A phenylalanine lies exposed on a helix of this target, a plasmid stabilization protein from an unclassified Sulfuricurvum. Around it runs a site of helices and strands, faced here by a helical minibinder of 91 residues. All structures and outcomes below come from a computational model and, though plausible, have not been checked by experiment.

Target sequence: MNFSVFWTDAAQNDLSTLVEHIYQESPQNARTIFHTIRERSESLNRFPERGRVVPELSDIGLFTYRELIIERWRLIYKIDAHRVFVTALFDSRQNMEDILFQRLIRR

Starting binder: MTKEELEKLSRKELLLLILRLIQELFSAINDFGYNHEESEDGIKKYEEMKEKADKMEKIFFFLEENPDVSVEKYQEVVEEIEELIEIVENQ

Predicted complex (target, then binder):
């Protein structure tokens, strides 16, 4: 029932980069989205299979990665036994296929 | 950072630094939790660390909403978060 939720180094870097870009425009929005993304990721401690399989990866036969949509961002994660690993966080308007292939296949 | 370095930063720069340090703190706690998840003592320490980090985040929200707070308070918060990071990393 209970899953432990952990972030990879790459995902933590994604979040830091995202927060810093938003901060330049609005410190309050940066704070809010940082809190929201952390809360949504922690919620994966229960029912982590509720996130849909990432369509871009399932199209090439990779079914182990799921996502949550948080405003305009995609939180990419996988489930491994009793653990959830958050592996990436992207703006939905970016070319996700290039970034996902670089991180999820090569690692 | 030294006190002299902190004294040169504006309120906006201090808030950005605090936000970065909070992210580093959660990252350090994440790494600790992953490495100690099979220990009851480790799980307890992990939860205590998360509570302290959550408090620092609430203080950050307070500082953002209250610009009349003295710059010295911002500097104290920076130093407190730096100490927490060191404690977590030395566990």
């Amino acid at each position: 029932m209970n899953f432990s939720v952990f972030w990879t180094d790459a995902a933590q870097n994604d979040l830091s980069t995202l927060v810093e870009h938003i901060y330049q425009e609005s410190p309050q929005n940066a704070r809010t989205i940082f809190h929201t993304i952390r809360e949504r990721s922690e919620s994966l401690n229960r029912f982590p299979e509720r996130g849909r399989v990432v369509p871009e990866l399932s199209d090439i036969g990779l079914f182990t990665y799921r996502e949550l949509i948080i405003e305009r961002w995609r939180l990419i994660y996988k489930i491994d036994a009793h653990r959830v690993f958050v592996t990436a966080l992207f703006d939905s308007r970016q070319n996700m296929e290039d970034i996902l292939f670089q991180r999820l296949i090569r690692r | 950072m030294t006190k002299e370095e902190l004294e040169k930063l504006s309120r906006k720069e201090l808030l950005l630094l605090i936000l970065r340090l909070i992210q580093e703190l959660f990252s350090a706690i994440n790494d600790f939790g992953y490495n100690h998840e099979e220990s009851e003592d480790g799980i307890k320490k992990y939860e205590e660390m998360k509570e302290k980090a959550d408090k620092m985040e609430k203080i950050f929200f307070f500082l953002e909403e209250n610009p009349d707070v003295s710059v010295e308070k911002y500097q104290e918060v920076v130093e407190e978060i730096e100490e927490l990071i060191e404690i977590v990393e030395n566990q």

That phenylalanine is the target's Phe34. The binder's second helix initially stretches from target Tyr23, past Phe34, to Phe6 and Phe85 on the strands, while its third helix meets target Arg31, His35 and Arg38. Every swap is made in the binder, and each mutant is built from and compared with the reference, the best design so far.

## Mutant 1: positions 12 and 16

What do Lys12Ile and Leu16Ile do on the second helix?

Result: Predicted binding is greatly reduced. In the reference, both residues form backbone hydrogen bonds with target Tyr23, and Leu16 also rests against it. The mutant has no reliable placement on the target. Isoleucine branches close to the backbone and may fit poorly here, but neither swap can be singled out.

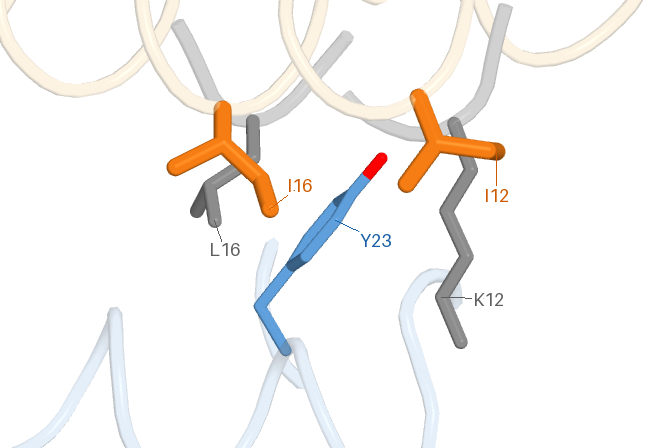
Leu16Ile and Lys12Ile near target Tyr23, with old side chains gray, new ones orange and target residues blue. Dashes in these pictures mark polar contacts in a single prediction; the text goes by what most predictions agree on, which may be fewer bonds.

## Mutant 2: positions 16 and 34

How does the second helix respond to Leu16Glu and Tyr34Glu?

Result: The pair is predicted to be strongly deleterious, and the model cannot settle on a complex. Binder Leu16 covers target Tyr23, and binder Tyr34 covers target Phe6 and Phe85. Burying a charge against aromatic rings is costly, which could apply at either position.

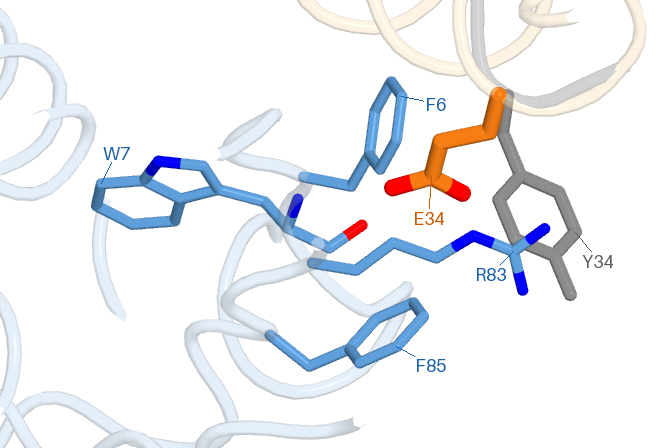
Tyr34Glu overlaid on the reference pose, near target Phe6, Trp7, Arg83 and Phe85.

## Mutant 3: position 19

What follows from Leu19Phe, in the second helix?

Result: The mutant outperforms the reference in silico and replaces it. Leucine touches target Val19 and Tyr23, while phenylalanine also reaches Ala30, Arg31 and Phe34. The broader ring appears to fill a largely nonpolar hollow more completely. Elsewhere, binder Tyr46 picks up contacts with target Val5 and Phe6, and binder Ile22 loses touch with target Phe34.

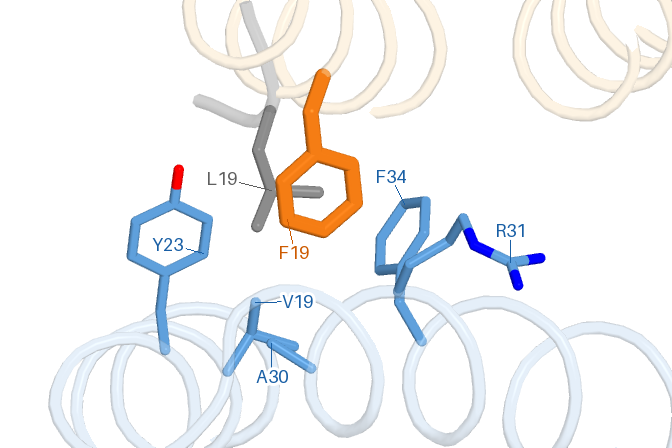
Leu19Phe among target Val19, Tyr23, Ala30, Arg31 and Phe34.

## Mutant 4: positions 19 and 38

What happens with Phe19Tyr and, in the loop after the second helix, Glu38Gln?

Result: Predicted binding is sharply reduced, with no dependable pose. Tyrosine would bring a hydroxyl into the nonpolar hollow, and glutamine cannot keep the salt bridge from binder Glu38 to target Arg83. Either change could be responsible.

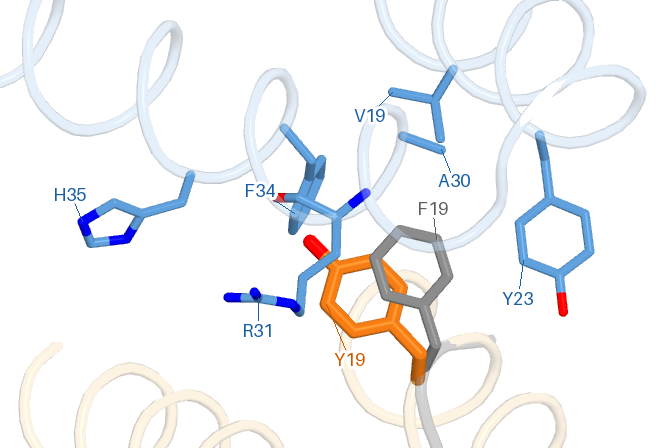
Phe19Tyr overlaid on the reference pose, near target Val19, Tyr23, Phe34 and His35.

## Mutant 5: positions 19 and 26

Where do Phe19Leu and Phe26Ile lead?

Result: This mutant underperforms by a wide margin in silico, and its placement is uncertain. It gives up the ring in the hollow and the ring at 26, which lies against target Phe34 and Arg38. The starting design forms an interface with Leu19, so suspicion falls mainly on Phe26Ile.

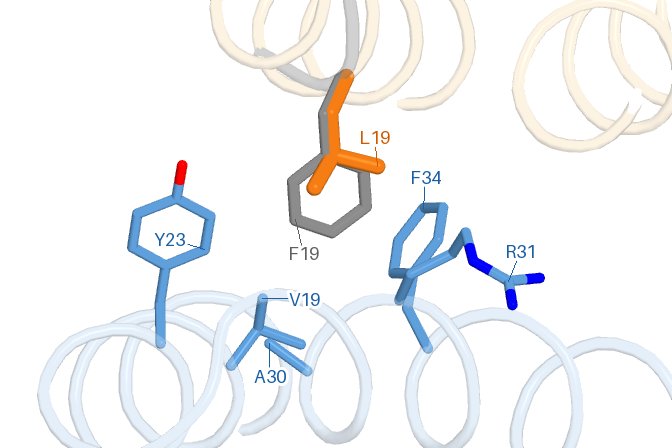
Phe19Leu overlaid on the reference pose, near target Val19, Tyr23, Ala30 and Phe34.

## Mutant 6: position 57

How does Glu57Phe fare on the third helix?

Result: The swap is predicted to be highly deleterious. Glutamate hydrogen-bonds to target His35 and forms a salt bridge with Arg38. Phenylalanine trades these for packing against target Arg31, Phe34 and His35. The lost polar contacts may matter, as may crowding by binder Phe61, one helical turn away.

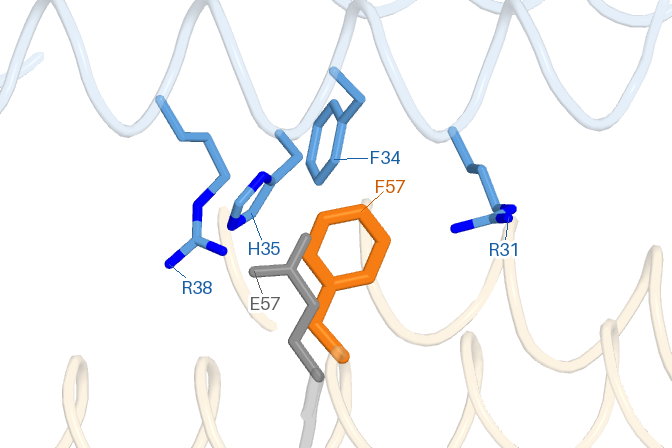
Glu57Phe beside target Arg31, Phe34, His35 and Arg38.

## Mutant 7: positions 46 and 57

What comes of Tyr46Leu and Glu57Ala, both on the third helix?

Result: Predicted binding is much reduced. Leu46 loses the tyrosine's hydrogen bond to the backbone of target Val5 and its contact with Phe6. Ala57 touches target Phe34 but lets go of His35 and Arg38. The binder also shifts, and its Phe19 slips off target Tyr23 and Ala30, so the cost may be spread across the interface.

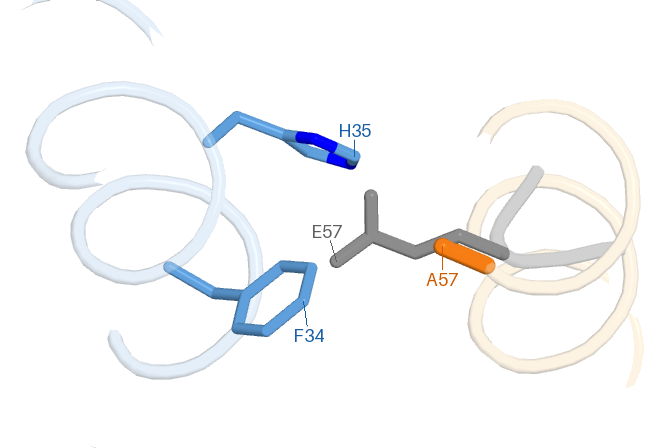
Glu57Ala near target Phe34 and His35, with the reference overlaid on the mutant's pose.

## Mutant 8: position 16

What does Leu16Phe do beside target Tyr23?

Result: Predicted binding is improved, and this mutant becomes the reference. Phenylalanine keeps the packing on Tyr23 and adds a backbone hydrogen bond to it. A flat ring plausibly matches the tyrosine better than leucine does. Binder Gln23 also gains hydrogen bonds to target Ser16 and Glu20, while binder Tyr46 loosens from the strand.

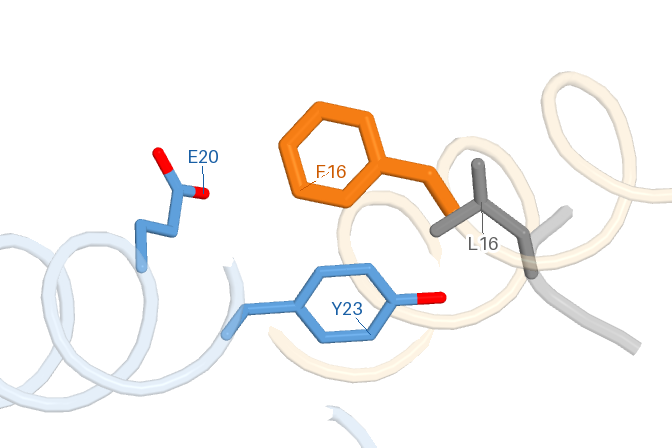
Leu16Phe next to target Glu20 and Tyr23.

## Mutant 9: position 59

Does Ile59Met, in the third helix, make a difference?

Result: It is predicted to be neutral, so the reference stays. Neither side chain makes a lasting contact with the target. The hydrogen bonds from binder Gln23 to target Ser16 and Glu20 disappear without evident cost, which suggests they count for little.

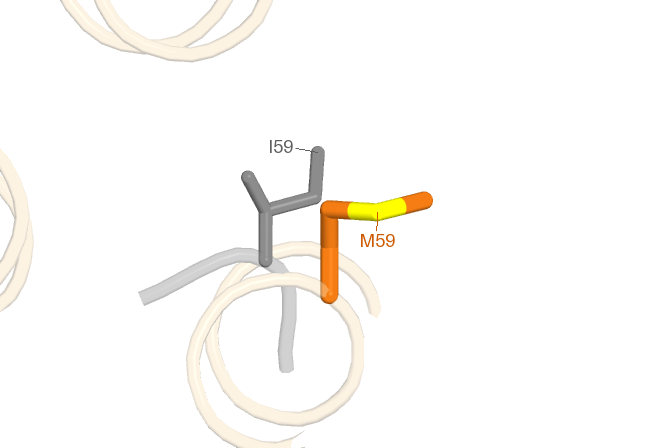
Ile59Met, with no target residue close enough to be drawn.

## Mutant 10: position 57

What is the effect of Glu57Val?

Result: The mutant substantially underperforms in silico. Valine only grazes target Phe34 and His35, apparently offering little in return for the glutamate's bonds to His35 and Arg38. It is also a relatively poor helix former.

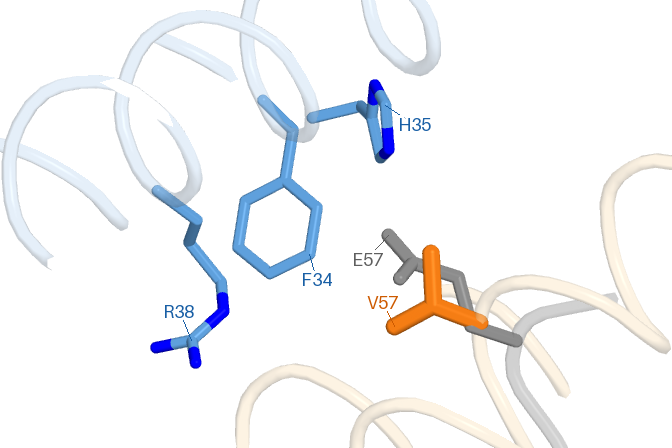
Glu57Val near target Phe34, His35 and Arg38.

## Mutant 11: position 26

How does the interface respond to Phe26Val?

Result: Predicted binding is severely reduced, and no convincing complex emerges. This lone swap shows the importance of the ring lying on target Phe34 and Arg38. Valine, like isoleucine earlier, probably cannot span the aromatic ring and the long arginine side chain.

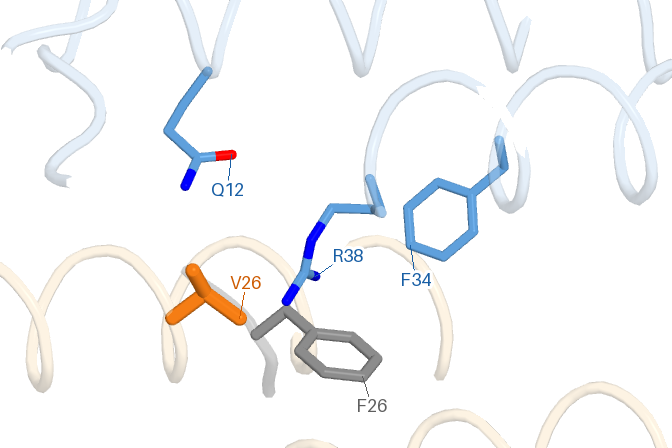
Phe26Val near target Gln12, Phe34 and Arg38.

## Mutant 12: position 54

What does Asp54Glu change on the third helix?

Result: Predicted binding is essentially unchanged, and the swap is not kept. Aspartate only brushes target Arg38 in this reference, and the longer glutamate finds no steady partner. There seems to be little to lose here.

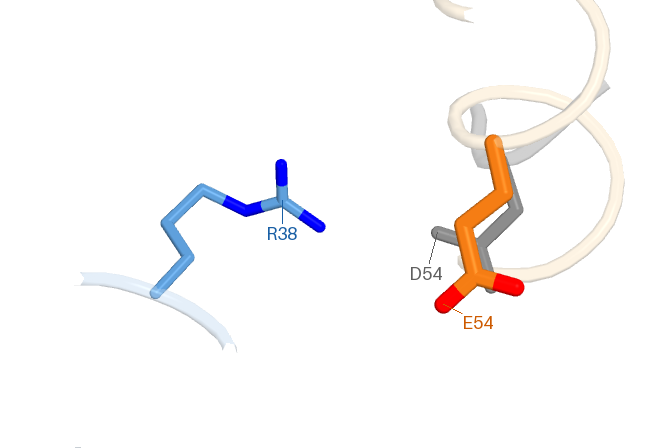
Asp54Glu near target Arg38.

## Mutant 13: positions 31 and 57

How do Asp31Ala and Glu57Leu play out together?

Result: The combination is predicted to be markedly deleterious. Ala31 removes a negative charge near target Asp9, which ought to ease repulsion, and makes no contact itself. Leu57 meets target Phe34 but abandons His35 and Arg38. Earlier mutants make position 57 the likelier cause, though this pair cannot establish it.

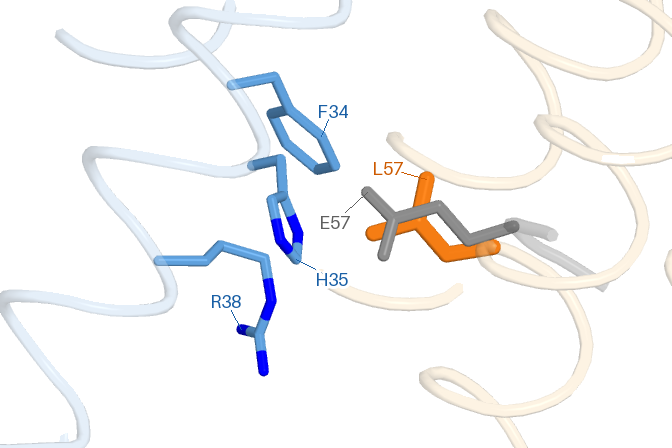
Glu57Leu beside target Phe34, His35 and Arg38.

## Mutant 14: position 46

What happens with Tyr46Gln?

Result: The mutant performs on a par with the reference in silico and is set aside. Tyrosine now only skims target Val5 and Phe6, so little appears to be lost when glutamine fails to engage them.

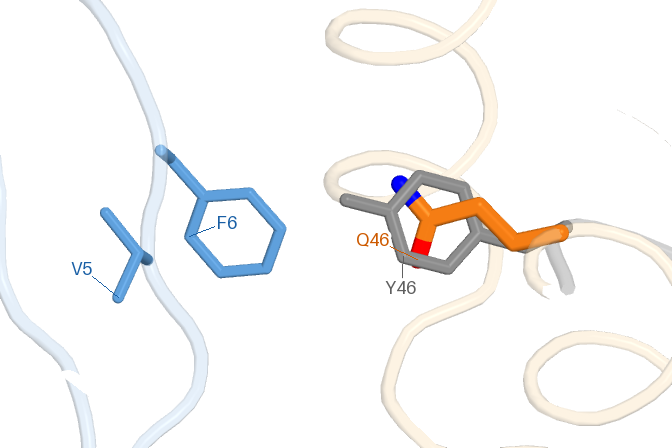
Tyr46Gln near target Val5 and Phe6.

## Mutant 15: position 46

And what about Tyr46Phe?

Result: This too is predicted to be neutral, leaving Tyr46 in place. Phenylalanine settles against target Phe6, which tyrosine hardly reaches, yet brings no advantage. Since polar and aromatic side chains do equally well, the position looks peripheral.

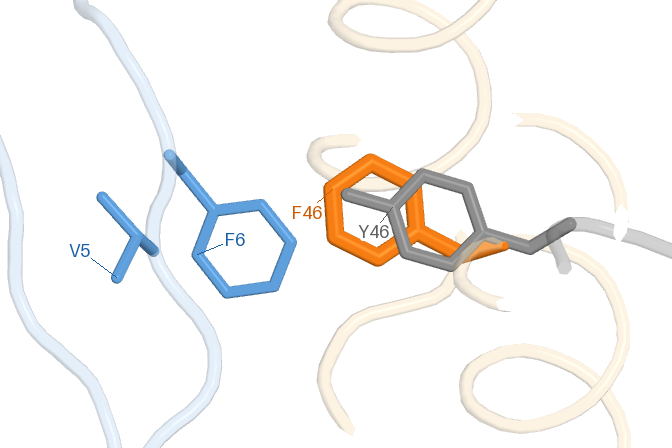
Tyr46Phe near target Val5 and Phe6.

## Mutant 16: position 34

What does Tyr34Phe do at the end of the second helix?

Result: Predicted binding is reduced. The binder's ring keeps target Phe85 but exchanges Phe6 for Thr8. The hydroxyl may help position the ring, although it has no identified hydrogen bond to the target, so the contacts explain this only in part.

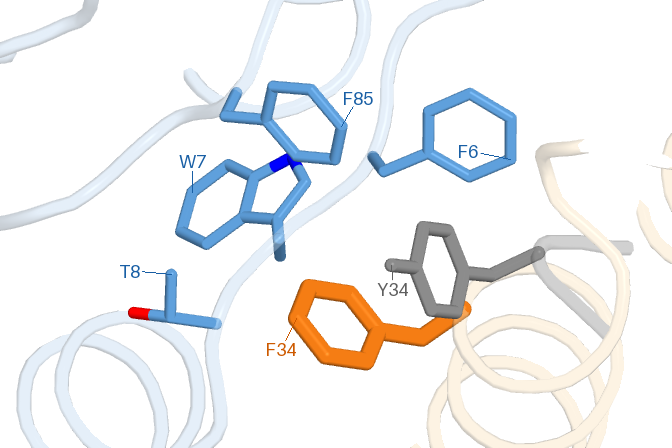
Tyr34Phe among target Phe6, Trp7, Thr8 and Phe85.

## Mutant 17: positions 57 and 61

What do Glu57Phe and Phe61Gly do in combination?

Result: The pair is predicted to be beneficial and is carried forward. Phe57 again gives up the glutamate's polar bonds to lie against target Arg31, Phe34 and His35. Gly61 scarcely meets Arg31, vacating the surface that Phe61 covered on Arg31 and His35.

Since Glu57Phe alone fares so poorly in mutant 6, this patch may have room for just one ring, and the salt bridge to Arg38 is evidently replaceable. That remains an inference: Phe61Gly is not tested alone, and the reference has also acquired Phe16 since then.

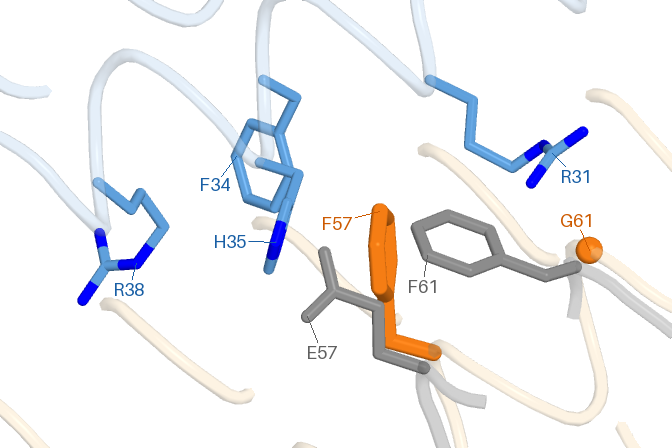
Glu57Phe and Phe61Gly near target Arg31, Phe34, His35 and Arg38.

## Mutant 18: positions 37 and 61

How do Glu37Trp, in the loop, and Gly61Tyr compare with the reference?

Result: The mutant underperforms in silico. Trp37 still contacts target Phe6 and Arg83 but forfeits the salt bridge to Arg83. Tyr61 leans on target Arg31 and puts a ring back beside binder Phe57. Lost charge pairing, renewed crowding or both could account for the decline.

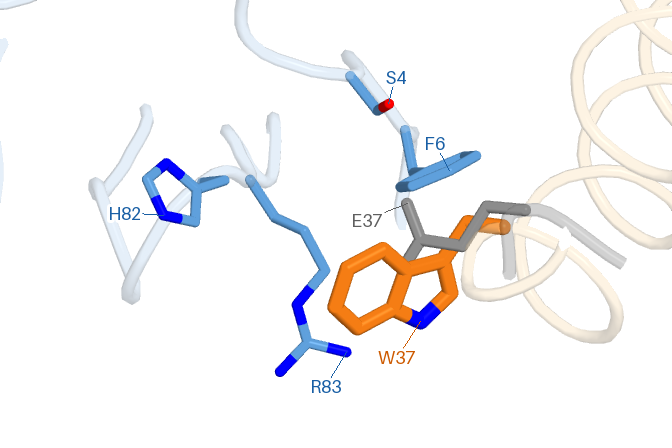
Glu37Trp near target Ser4, Phe6, His82 and Arg83.

## The resulting design

The best design is mutant 17, which carries Leu16Phe, Leu19Phe, Glu57Phe and Phe61Gly. It far outperforms the starting binder in silico, and its interface is modelled with confidence.

Final binder: MTKEELEKLSRKELLFLIFRLIQELFSAINDFGYNHEESEDGIKKYEEMKEKADKMFKIFGFLEENPDVSVEKYQEVVEEIEELIEIVENQ

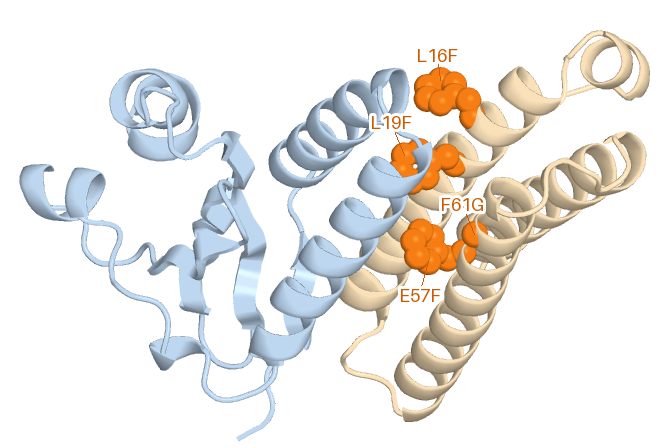
The whole final complex, with the target pale blue, the binder pale orange and side chains that differ from the start as orange spheres.

## What this target wants

The predictions favor aromatic side chains along the binder's second helix: Phe16 against target Tyr23, Phe19 in the hollow lined by target Val19, Tyr23, Ala30 and Phe34, and Phe26 across target Phe34 and Arg38. At binder position 34, facing target Phe6 and Phe85, they prefer tyrosine to phenylalanine.

On the third helix they favor Phe57 together with Gly61, and otherwise glutamate at 57 when Phe61 is present. Acidic residues border the final modelled interface, with binder Glu37 pairing with target Arg83, and binder Glu64 and Glu65 with target Arg31, although none is tested alone. Binder positions 46, 54 and 59 tolerate the single swaps tried.

The predictions argue against small branched side chains at binder position 26, aliphatic ones at 57, and bulky rings at both 57 and 61. More tentatively, since the evidence comes from paired swaps, they disfavor a charge at 16 or 34 and a hydroxyl at 19.